# Substitutions in an antibody Fv against a Caulobacteraceae nuclease

Target, a nuclease from Caulobacteraceae (residues carry no prefix): MVGALALMSFAGAAHAQSVCQGSAPSVGVEIHGPVLQVLDSERLCVALGATPDQWVEVRLAPEPLQKTSAYPANRGSLMAVAFAQNITCKIVGAEGGLPVATCKVDDQSVRALTRQPAAYTAGQAWR

Starting Fv (heavy chain H: and light chain L:, each numbered sequentially): VH: EVKLEESGAELVRPGASVTLSCAASGYDFTISLTHWVKQPPVGGLEWIGTLFPFLGGQAYNQNFKGRATLTADKSSSTAYMELRSLTSEDSAVYYCTRELFSFGRSSRPGGFDYWGQGTSVTVSS VL: DIQMTQSPSSLSASLGGKVTITCQSSQDVYKFVGWYQHKPGKGPRLLIHYTSKLGPDIPSRFSGSGSGRDYSFSISNLEPEDTATYYCLQERPRPFTFGAGTKLELK

This is the structural model for those sequences.
């Protein structure tokens, strides 16, 4: 009797489809370019050039412990701050196969910007 | 040659909907941003929303959220804007315009560098 | 929303002269300011982007400057074709917001 083999689902592999095809940069490298895709509240596709093999997916580095915010940072907040903006990211580590980076728009922390009320309000307009 | 060709003038009744089109040529429409801008008969310009056809991403001015819908047909390089629940305050000229992404280490936004000719919408009782 | 306060609302000037138009934003826009020319029956025309960069095929008699909240736009050697309405636009946070416009007439 041949039983059905259950396929294992990789819990950490279930995520929005990234359009980034670029290689992960080494720790310490800085990358620059427009954000072409925001996959969730933490992941960005940053374009270093015009083709997908030049687009690098990064995960935003965690913040230090912070006070509870009344304005949750979600995908919409990150869209409002970063989408179509030229961003600078410094690679500080790797997690789950993705480079982890601290990122800025015009020398302002992306994480800090996403916690502002204006980012939450503007983020609700995005789809 | 870069061109954005908008659909023709519309005369509609209050409460109706209208769909405007913006046919792009001469550039890669799919990996570019398309914006829509309103010019009322009195007053200045107002941004309505932005579409990224490659991913279908959209942003809207809150003044138009729930009444405006931006879509695209990538195969024909055409952007669409539907406006619903029209009132006399929606009588205006509506423009489409493009914005290219700026690639490279020192890149800067390039602005809204090419515009359509505008579509006049008149809402009359 | 970022408000763009544009001055003056209208002005008249002589051929060959120079005019300056200003926009003040309600908060820092980090030089993400563009300037657009609009004539009746046509779509707007990009003149200046990122504060001071000339748009495509724009002559150098158009210029822009500024930082922080304060931005200026100038036209020198005025020509009859410069009769138009001029708008500033802040392009950093959404929603994008325009100044109210400056109507320029040449004598």
């Amino acid at each position: 009797m041949v039983g059905a083999l259950a396929l294992m689902s990789f819990a950490g592999a279930a995520h929005a489809q990234s359009v980034c095809q670029g290689s992960a940069p080494s720790v310490g490298v800085e990358i620059h370019g427009p954000v072409l895709q925001v996959l969730d509240s933490e992941r960005l596709c940053v374009a270093l050039g015009a083709t997908p093999d030049q687009w690098v997916e990064v995960r935003l580095a965690p913040e230090p412990l912070q006070k509870t915010s009344a304005y949750p940072a979600n995908r919409g907040s990150l869209m409002a701050v970063a989408f179509a903006q030229n961003i600078t990211c410094k690679i500080v580590g790797a997690e789950g196969g993705l480079p982890v980076a601290t990122c800025k728009v015009d020398d302002q922390s992306v994480r800090a910007l996403t916690r502002q009320p204006a980012a939450y309000t503007a983020g609700q307009a995005w789809r | 040659e870069v061109k954005l060709e908008e659909s023709g003038a519309e005369l509609v009744r209050p409460g109706a909907s209208v769909t405007l089109s913006c046919a792009a040529s001469g550039y890669d429409f799919t990996i570019s941003l398309t914006h829509w801008v309103k010019q009322p008969p009195v007053g200045g310009l107002e941004w309505i929303g932005t579409l990224f056809p490659f991913l279908g991403g959209q942003a809207y001015n809150q003044n138009f959220k729930g009444r405006a819908t931006l879509t695209a047909d990538k195969s024909s390089s055409t952007a669409y804007m539907e406006l619903r629940s029209l009132t006399s305050e929606d009588s205006a000229v509506y423009y489409c315009t493009r914005e290219l992404f700026s690639f490279g280490r020192s890149s800067r936004p390039g602005g809204f560098d090419y515009w359509g000719q505008g579509t006049s919408v008149t809402v009359s009782s | 929303d970022i408000q763009m306060t544009q001055s003056p609302s209208s002005l008249s000037a002589s051929l060959g002269g120079k005019v300056t138009i200003t926009c003040q934003s309600s908060q820092d826009v980090y030089k993400f300011v563009g300037w657009y020319q609009h004539k009746p029956g046509k779509g707007p025309r990009l003149l200046i982007h990122y504060t001071s960069k000339l748009g495509p095929d724009i002559p150098s008699r158009f210029s822009g400057s500024g930082s922080g909240r304060d931005y200026s736009f100038s036209i020198s050697n005025l020509e009859p074709e410069d009769t138009a309405t001029y708008y500033c636009l802040q392009e950093r946070p959404r929603p994008f917001t325009f100044g109210a416009g400056t109507k320029l007439e040449l004598k």

All structures and binding effects described here are computed rather than measured.

## H:L33N and H:F103Q

With H:L33N and H:F103Q, predicted binding suffers greatly. In the starting design, H:L33 rests against target F83, while H:F103 covers P34, L36, A47, G49 and A50. Polar amides probably suit these nonpolar surfaces poorly, but the variant cannot be placed reliably on the target. The starting design remains the current lead.

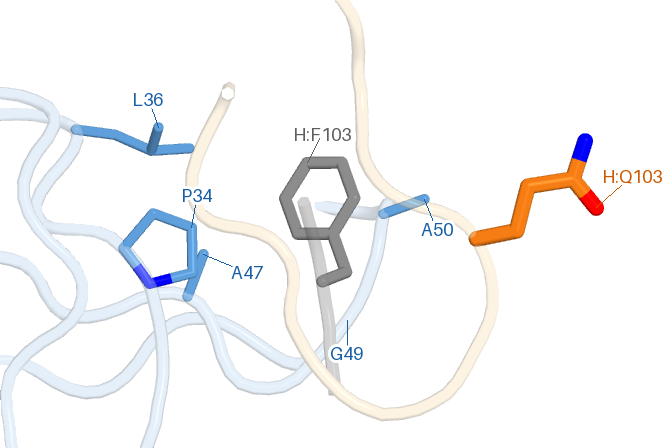
H:F103Q is overlaid on the earlier pose near P34, L36 and A47, with the old side chain gray, the new orange and target residues blue. Only one of the repeated predictions is pictured each time, with dashes for its possible hydrogen bonds; the text goes by what most predictions agree on, which may be fewer bonds.

## H:S107N and L:R94F

Carrying H:S107N and L:R94F, the binder is predicted to match the current lead roughly. Either residue at H:107 only grazes target N86, and phenylalanine lies against W126 as arginine does, suggesting that this contact needs no positive charge. Neither substitution is kept.

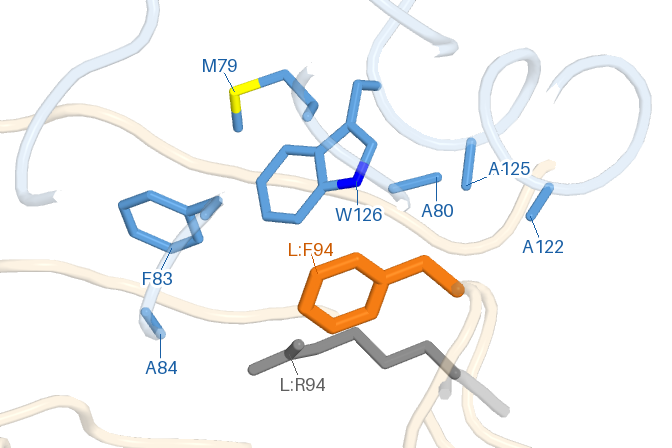
L:R94F is shown with target F83, A125 and W126.

## H:L33G

H:L33G signals a possible large loss of affinity in the model. Glycine removes the CDR-H1 side chain that meets target F83, and a new contact between H:L55 and L36 does not compensate. Because this substitution stands alone, it shows that the leucine matters, probably through hydrophobic packing, although glycine may also loosen the backbone. Leucine stays.

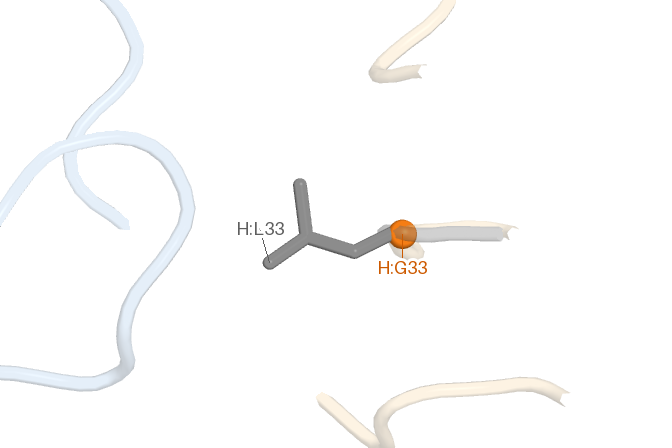
H:L33G is shown with the earlier binder overlaid on the new pose.

## L:R92N and L:R94V

For L:R92N with L:R94V, computed affinity declines steeply from the current lead. L:R92 forms a salt bridge with target D106, whereas the shorter, neutral asparagine finds no lasting partner. Valine still meets W126 and adds A122, so the lost bridge is the likelier cause. The pair is discarded.

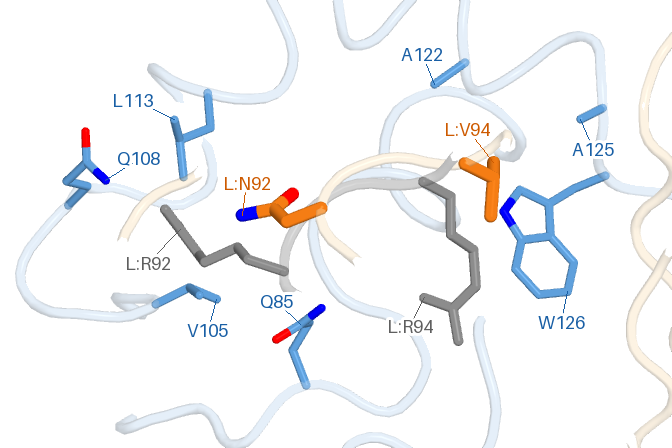
L:R92N and L:R94V are shown with target Q85, V105, A122 and W126.

## H:L33I and H:F54W

H:L33I and H:F54W are expected to weaken the complex severely. Isoleucine branches closer to the backbone than leucine and may fit target F83 differently, while tryptophan may crowd V19 and W55, where H:F54 sits. No dependable binding geometry emerges to distinguish these possibilities, and the current lead stands.

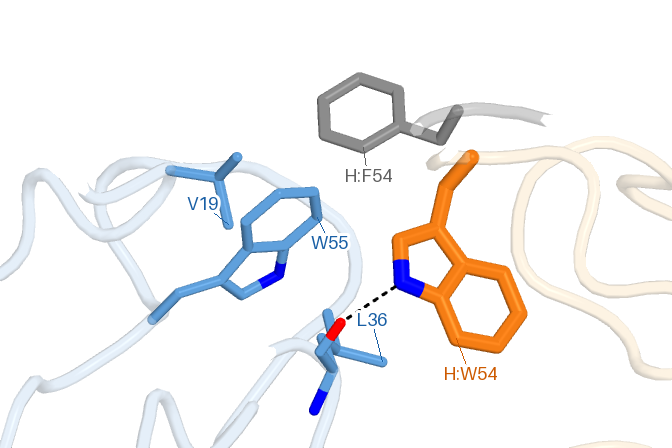
H:F54W is shown with target V19, L36 and W55.

## H:L33H and L:Y30F

With H:L33H and L:Y30F, modelled binding suffers badly. A polar ring replaces the leucine beside target F83, and the tyrosine against Q108 loses its hydroxyl. The new contacts are uncertain, though the glycine result casts suspicion on H:33. Both substitutions are dropped.

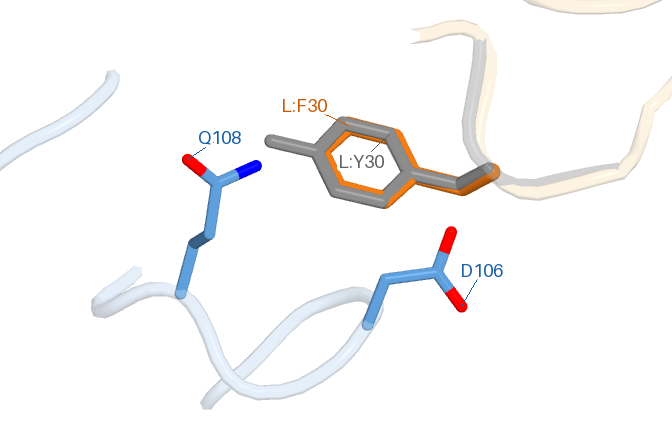
L:Y30F is overlaid on the earlier pose beside target D106 and Q108.

## H:F54Y and H:S106D

Carrying H:F54Y and H:S106D, the binder forms a stronger predicted interaction than the current lead. Tyrosine preserves the CDR-H2 ring contact with target V19 and W55, and nearby H:Q58 gains packing against F83. Neither serine nor aspartate at H:106 touches the target consistently. The contacts do not reveal which substitution helps, and both enter the current lead.

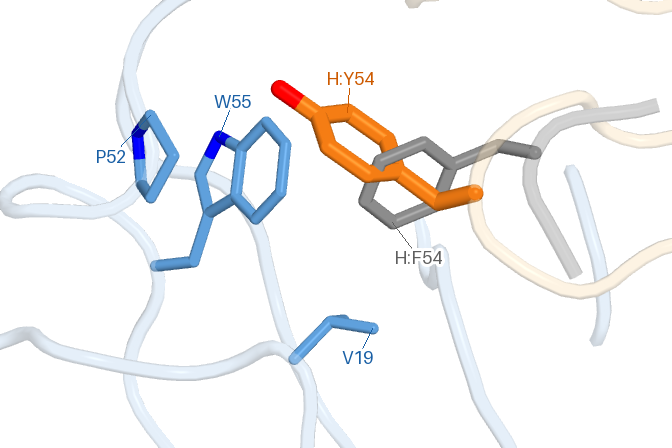
H:F54Y is shown with target V19, P52 and W55.

## H:S102N and H:F103M

For H:S102N with H:F103M, the prediction points to a major affinity loss. In CDR-H3, H:S102 makes a backbone hydrogen bond with target N86, and H:F103 spreads over P34, A47, G49 and A50. Flexible methionine may replace a flat ring poorly, or asparagine may disturb the loop, but the variant's placement is unresolved. Neither is retained.

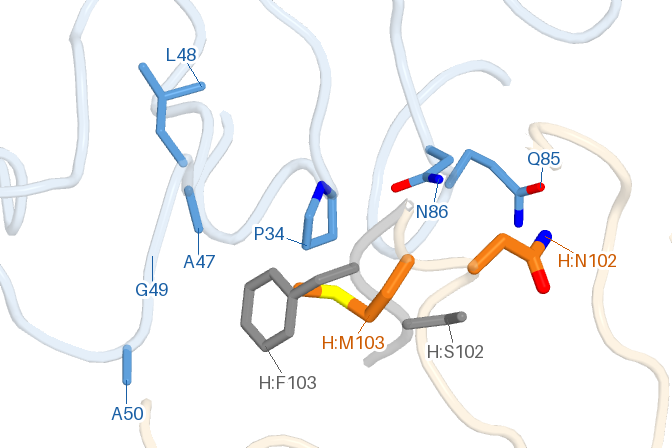
H:S102N and H:F103M are shown with target P34, A47, A50 and N86.

## H:L33I and H:S102P

The computed affinity with H:L33I and H:S102P falls far below that of the current lead. Isoleucine again reshapes the partner of target F83. Proline restricts the backbone and removes its amide hydrogen, which could disrupt the bond to N86. Without a trustworthy model of the complex, both explanations remain tentative. The variant is set aside.

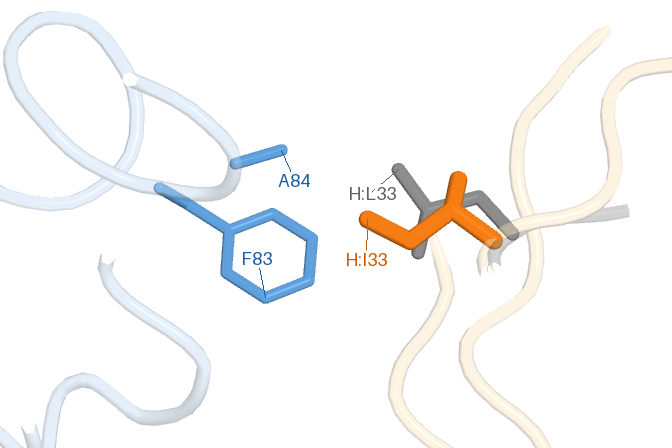
H:L33I is shown with target F83 and A84.

## H:F101Y and H:R105N

H:F101Y and H:R105N are expected to weaken the complex greatly. Tyrosine adds a hydroxyl to a ring lying among nonpolar target P34, L36 and A84. Asparagine lacks the charge and reach with which H:R105 forms a salt bridge to E30 and a hydrogen bond to H32. Either change could be costly, and the new contacts cannot be assigned. The current lead is unchanged.

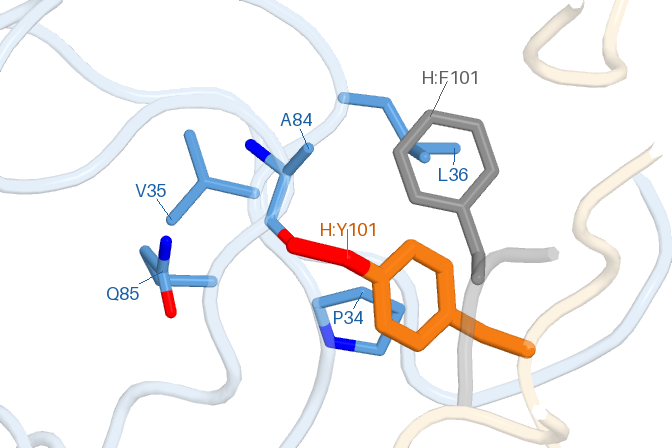
H:F101Y is shown with target P34, L36 and A84.

## H:L33V and H:F101Y

With H:L33V and H:F101Y, predicted binding drops sharply, and no clear docking arrangement emerges. Valine may be too short for target F83, while burying a hydroxyl near P34, L36 and A84 may carry a desolvation cost. H:F101Y again has a companion substitution, so its own effect is unknown. Neither is adopted.

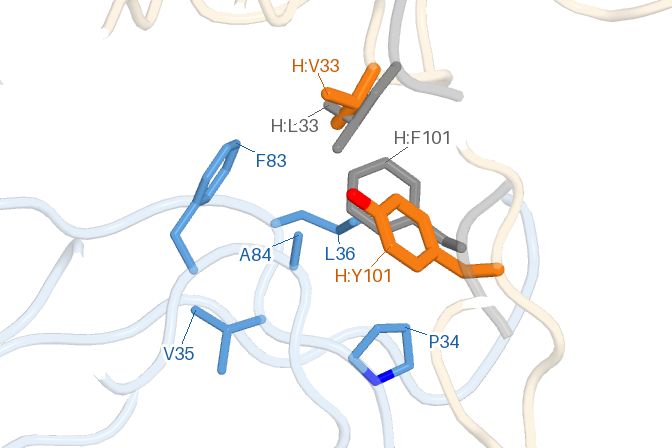
H:L33V and H:F101Y are shown with target P34, L36, F83 and A84.

## H:L33V and H:F103D

Carrying H:L33V and H:F103D, the binder forms a far weaker modelled interaction than the current lead. Besides shortening the partner of target F83, this variant offers a charge to the nonpolar patch of P34, A47, G49 and A50. That mismatch is plausible, though the bound geometry is uncertain. The pair is rejected.

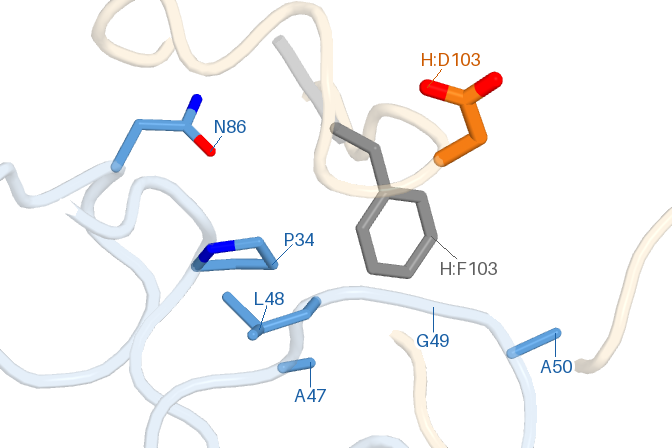
H:F103D is shown with target P34, A47, G49 and A50.

## H:Y54F and L:R94M

For H:Y54F with L:R94M, the prediction suggests little change in affinity. Phenylalanine keeps target V19 and W55, and methionine keeps W126 while adding A125. H:Q58 trades its F83 packing for a backbone hydrogen bond with R127. The H:54 hydroxyl appears dispensable, unless the two substitutions offset each other. The current lead stands.

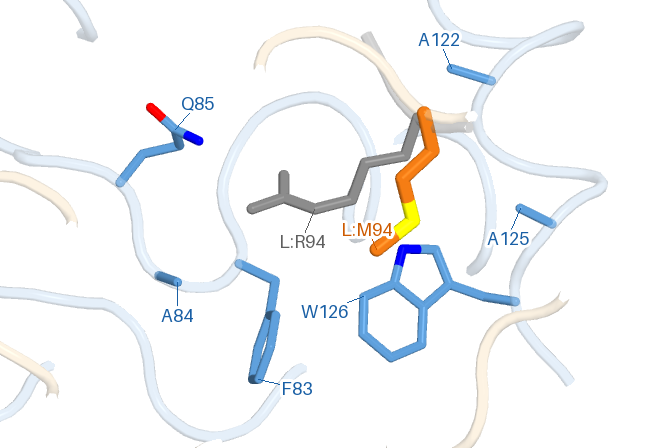
L:R94M is shown with target F83, A125 and W126.

## H:Y54D and H:S102K

For H:Y54D with H:S102K, computed affinity shows a large decline from the current lead. Aspartate gives up the ring's packing against target V19 and only brushes W55. Lysine loses the backbone bond to N86 and scarcely reaches P34, while H:Q58 leaves F83. Both substitutions plausibly contribute, and neither is kept.

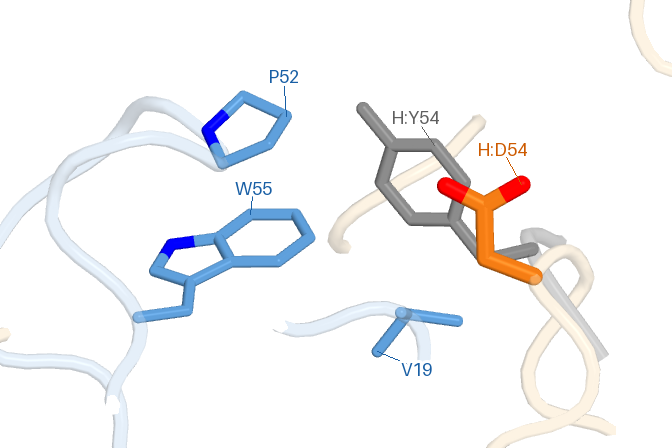
H:Y54D is shown with target V19, P52 and W55.

## H:G57P

H:G57P is expected to strengthen the complex. Glycine has no stable target contact and proline only skims R127, but neighbouring H:Q58 gains a backbone-to-backbone hydrogen bond with that residue. Proline may therefore help by holding CDR-H2 in a suitable shape. This variant becomes the current lead.

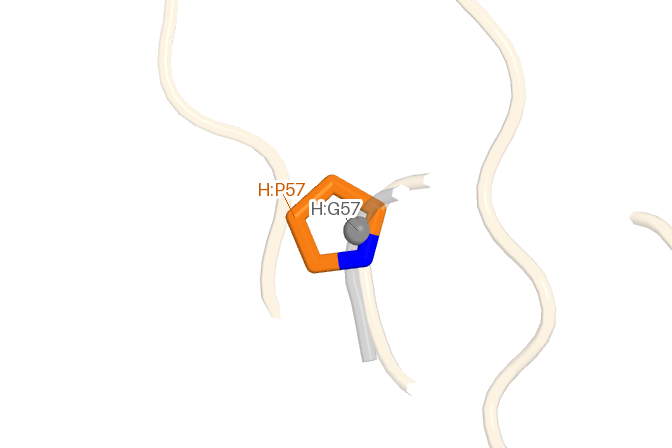
H:G57P is shown in close-up.

## L:F32Y and L:R92Y

With L:F32Y and L:R92Y, predicted binding improves. Where L:F32 only grazes target Q85 and D106, tyrosine packs against Q85 and V105 and hydrogen-bonds to D106. L:Y92 gives up arginine's salt bridge with D106 but lies against V81, Q85, V105 and L113 and hydrogen-bonds to the V81 backbone.

CDR-H3 also adjusts: H:R108 takes over the salt bridge, and H:S107 gains backbone hydrogen bonds with target H32 and N86, while H:R105 releases H32. These replacement contacts may explain why losing L:R92 is tolerated here, unlike in the asparagine variant. The credit belongs to the pair, and both join the current lead.

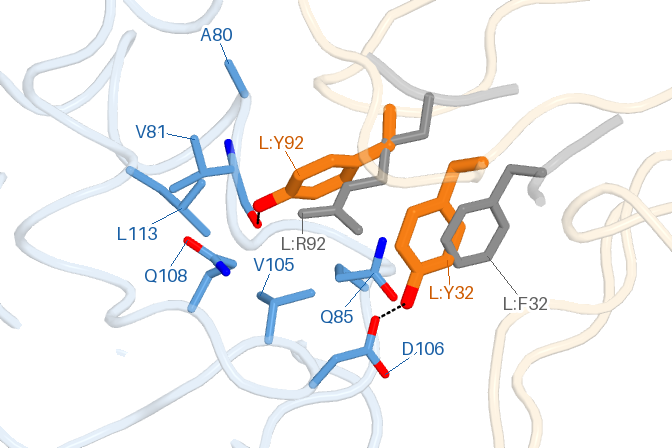
L:F32Y and L:R92Y are shown with target V81, Q85, V105, D106 and L113.

## L:Y32D and L:R94Y

For L:Y32D with L:R94Y, the prediction points to an affinity loss. Aspartate hydrogen-bonds to target Q85 but loses tyrosine's packing and its bond to D106, whose charge may repel it. In the current lead, L:R94 hydrogen-bonds to the backbones of A80 and F83 and rests on A84 and W126; tyrosine merely packs against A80 and F83. Gains elsewhere, including a bond from L:Y50 to D106, apparently fall short. Neither substitution is kept.

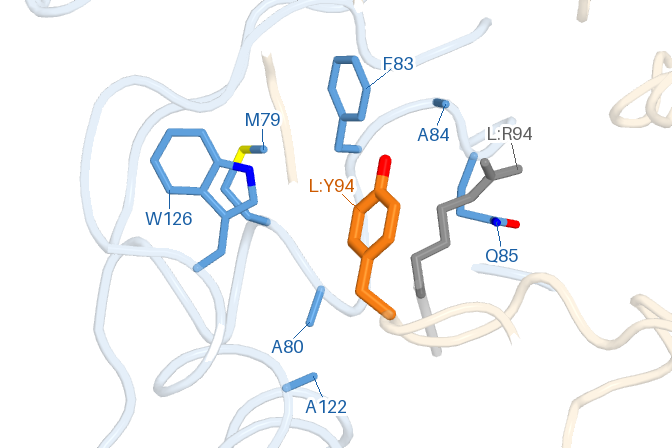
L:R94Y is shown with target A80, F83, A84 and W126.

## The resulting design

The best design carries H:F54Y, H:G57P, H:S106D, L:F32Y and L:R92Y, and is predicted to bind far better than the starting Fv.

Final sequence: VH: EVKLEESGAELVRPGASVTLSCAASGYDFTISLTHWVKQPPVGGLEWIGTLFPYLGPQAYNQNFKGRATLTADKSSSTAYMELRSLTSEDSAVYYCTRELFSFGRDSRPGGFDYWGQGTSVTVSS VL: DIQMTQSPSSLSASLGGKVTITCQSSQDVYKYVGWYQHKPGKGPRLLIHYTSKLGPDIPSRFSGSGSGRDYSFSISNLEPEDTATYYCLQEYPRPFTFGAGTKLELK

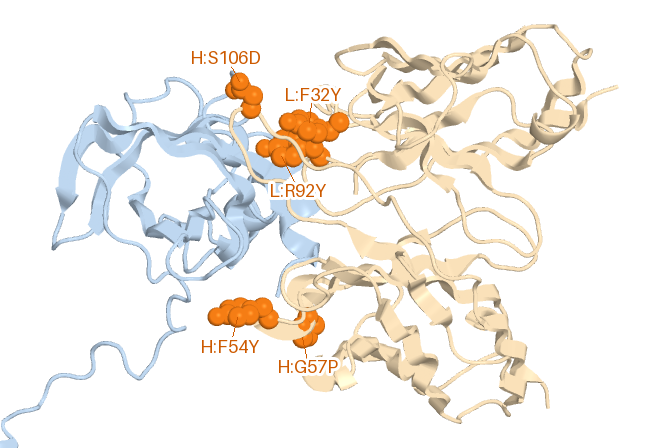
The final complex shows the target in pale blue, the binder in pale orange and the substituted side chains as orange spheres.

## What this target wants from a binder

The predictions favor a closely fitted hydrophobic core from the heavy chain: leucine at H:33 against target F83, phenylalanine at H:101 and H:103 around P34, and tyrosine or phenylalanine at H:54 against V19 and W55. They also favor proline at H:57 and retaining serine at H:102, probably to support backbone hydrogen bonds with R127 and N86.

In the light chain, the predictions favor paired tyrosines at L:32 and L:92, which combine packing around Q85 and V105 with hydrogen bonds, while H:R108 supplies a positive partner for target D106. L:94 appears to tolerate phenylalanine or methionine in earlier leads, but arginine is well connected in the final one.

The predictions argue against replacing H:L33, making the core rings at H:101 and H:103 more polar, and exchanging contacting aromatics for aspartate. Of these warnings, only the one against glycine at H:33 rests on a lone substitution; the others are inferred from pairs.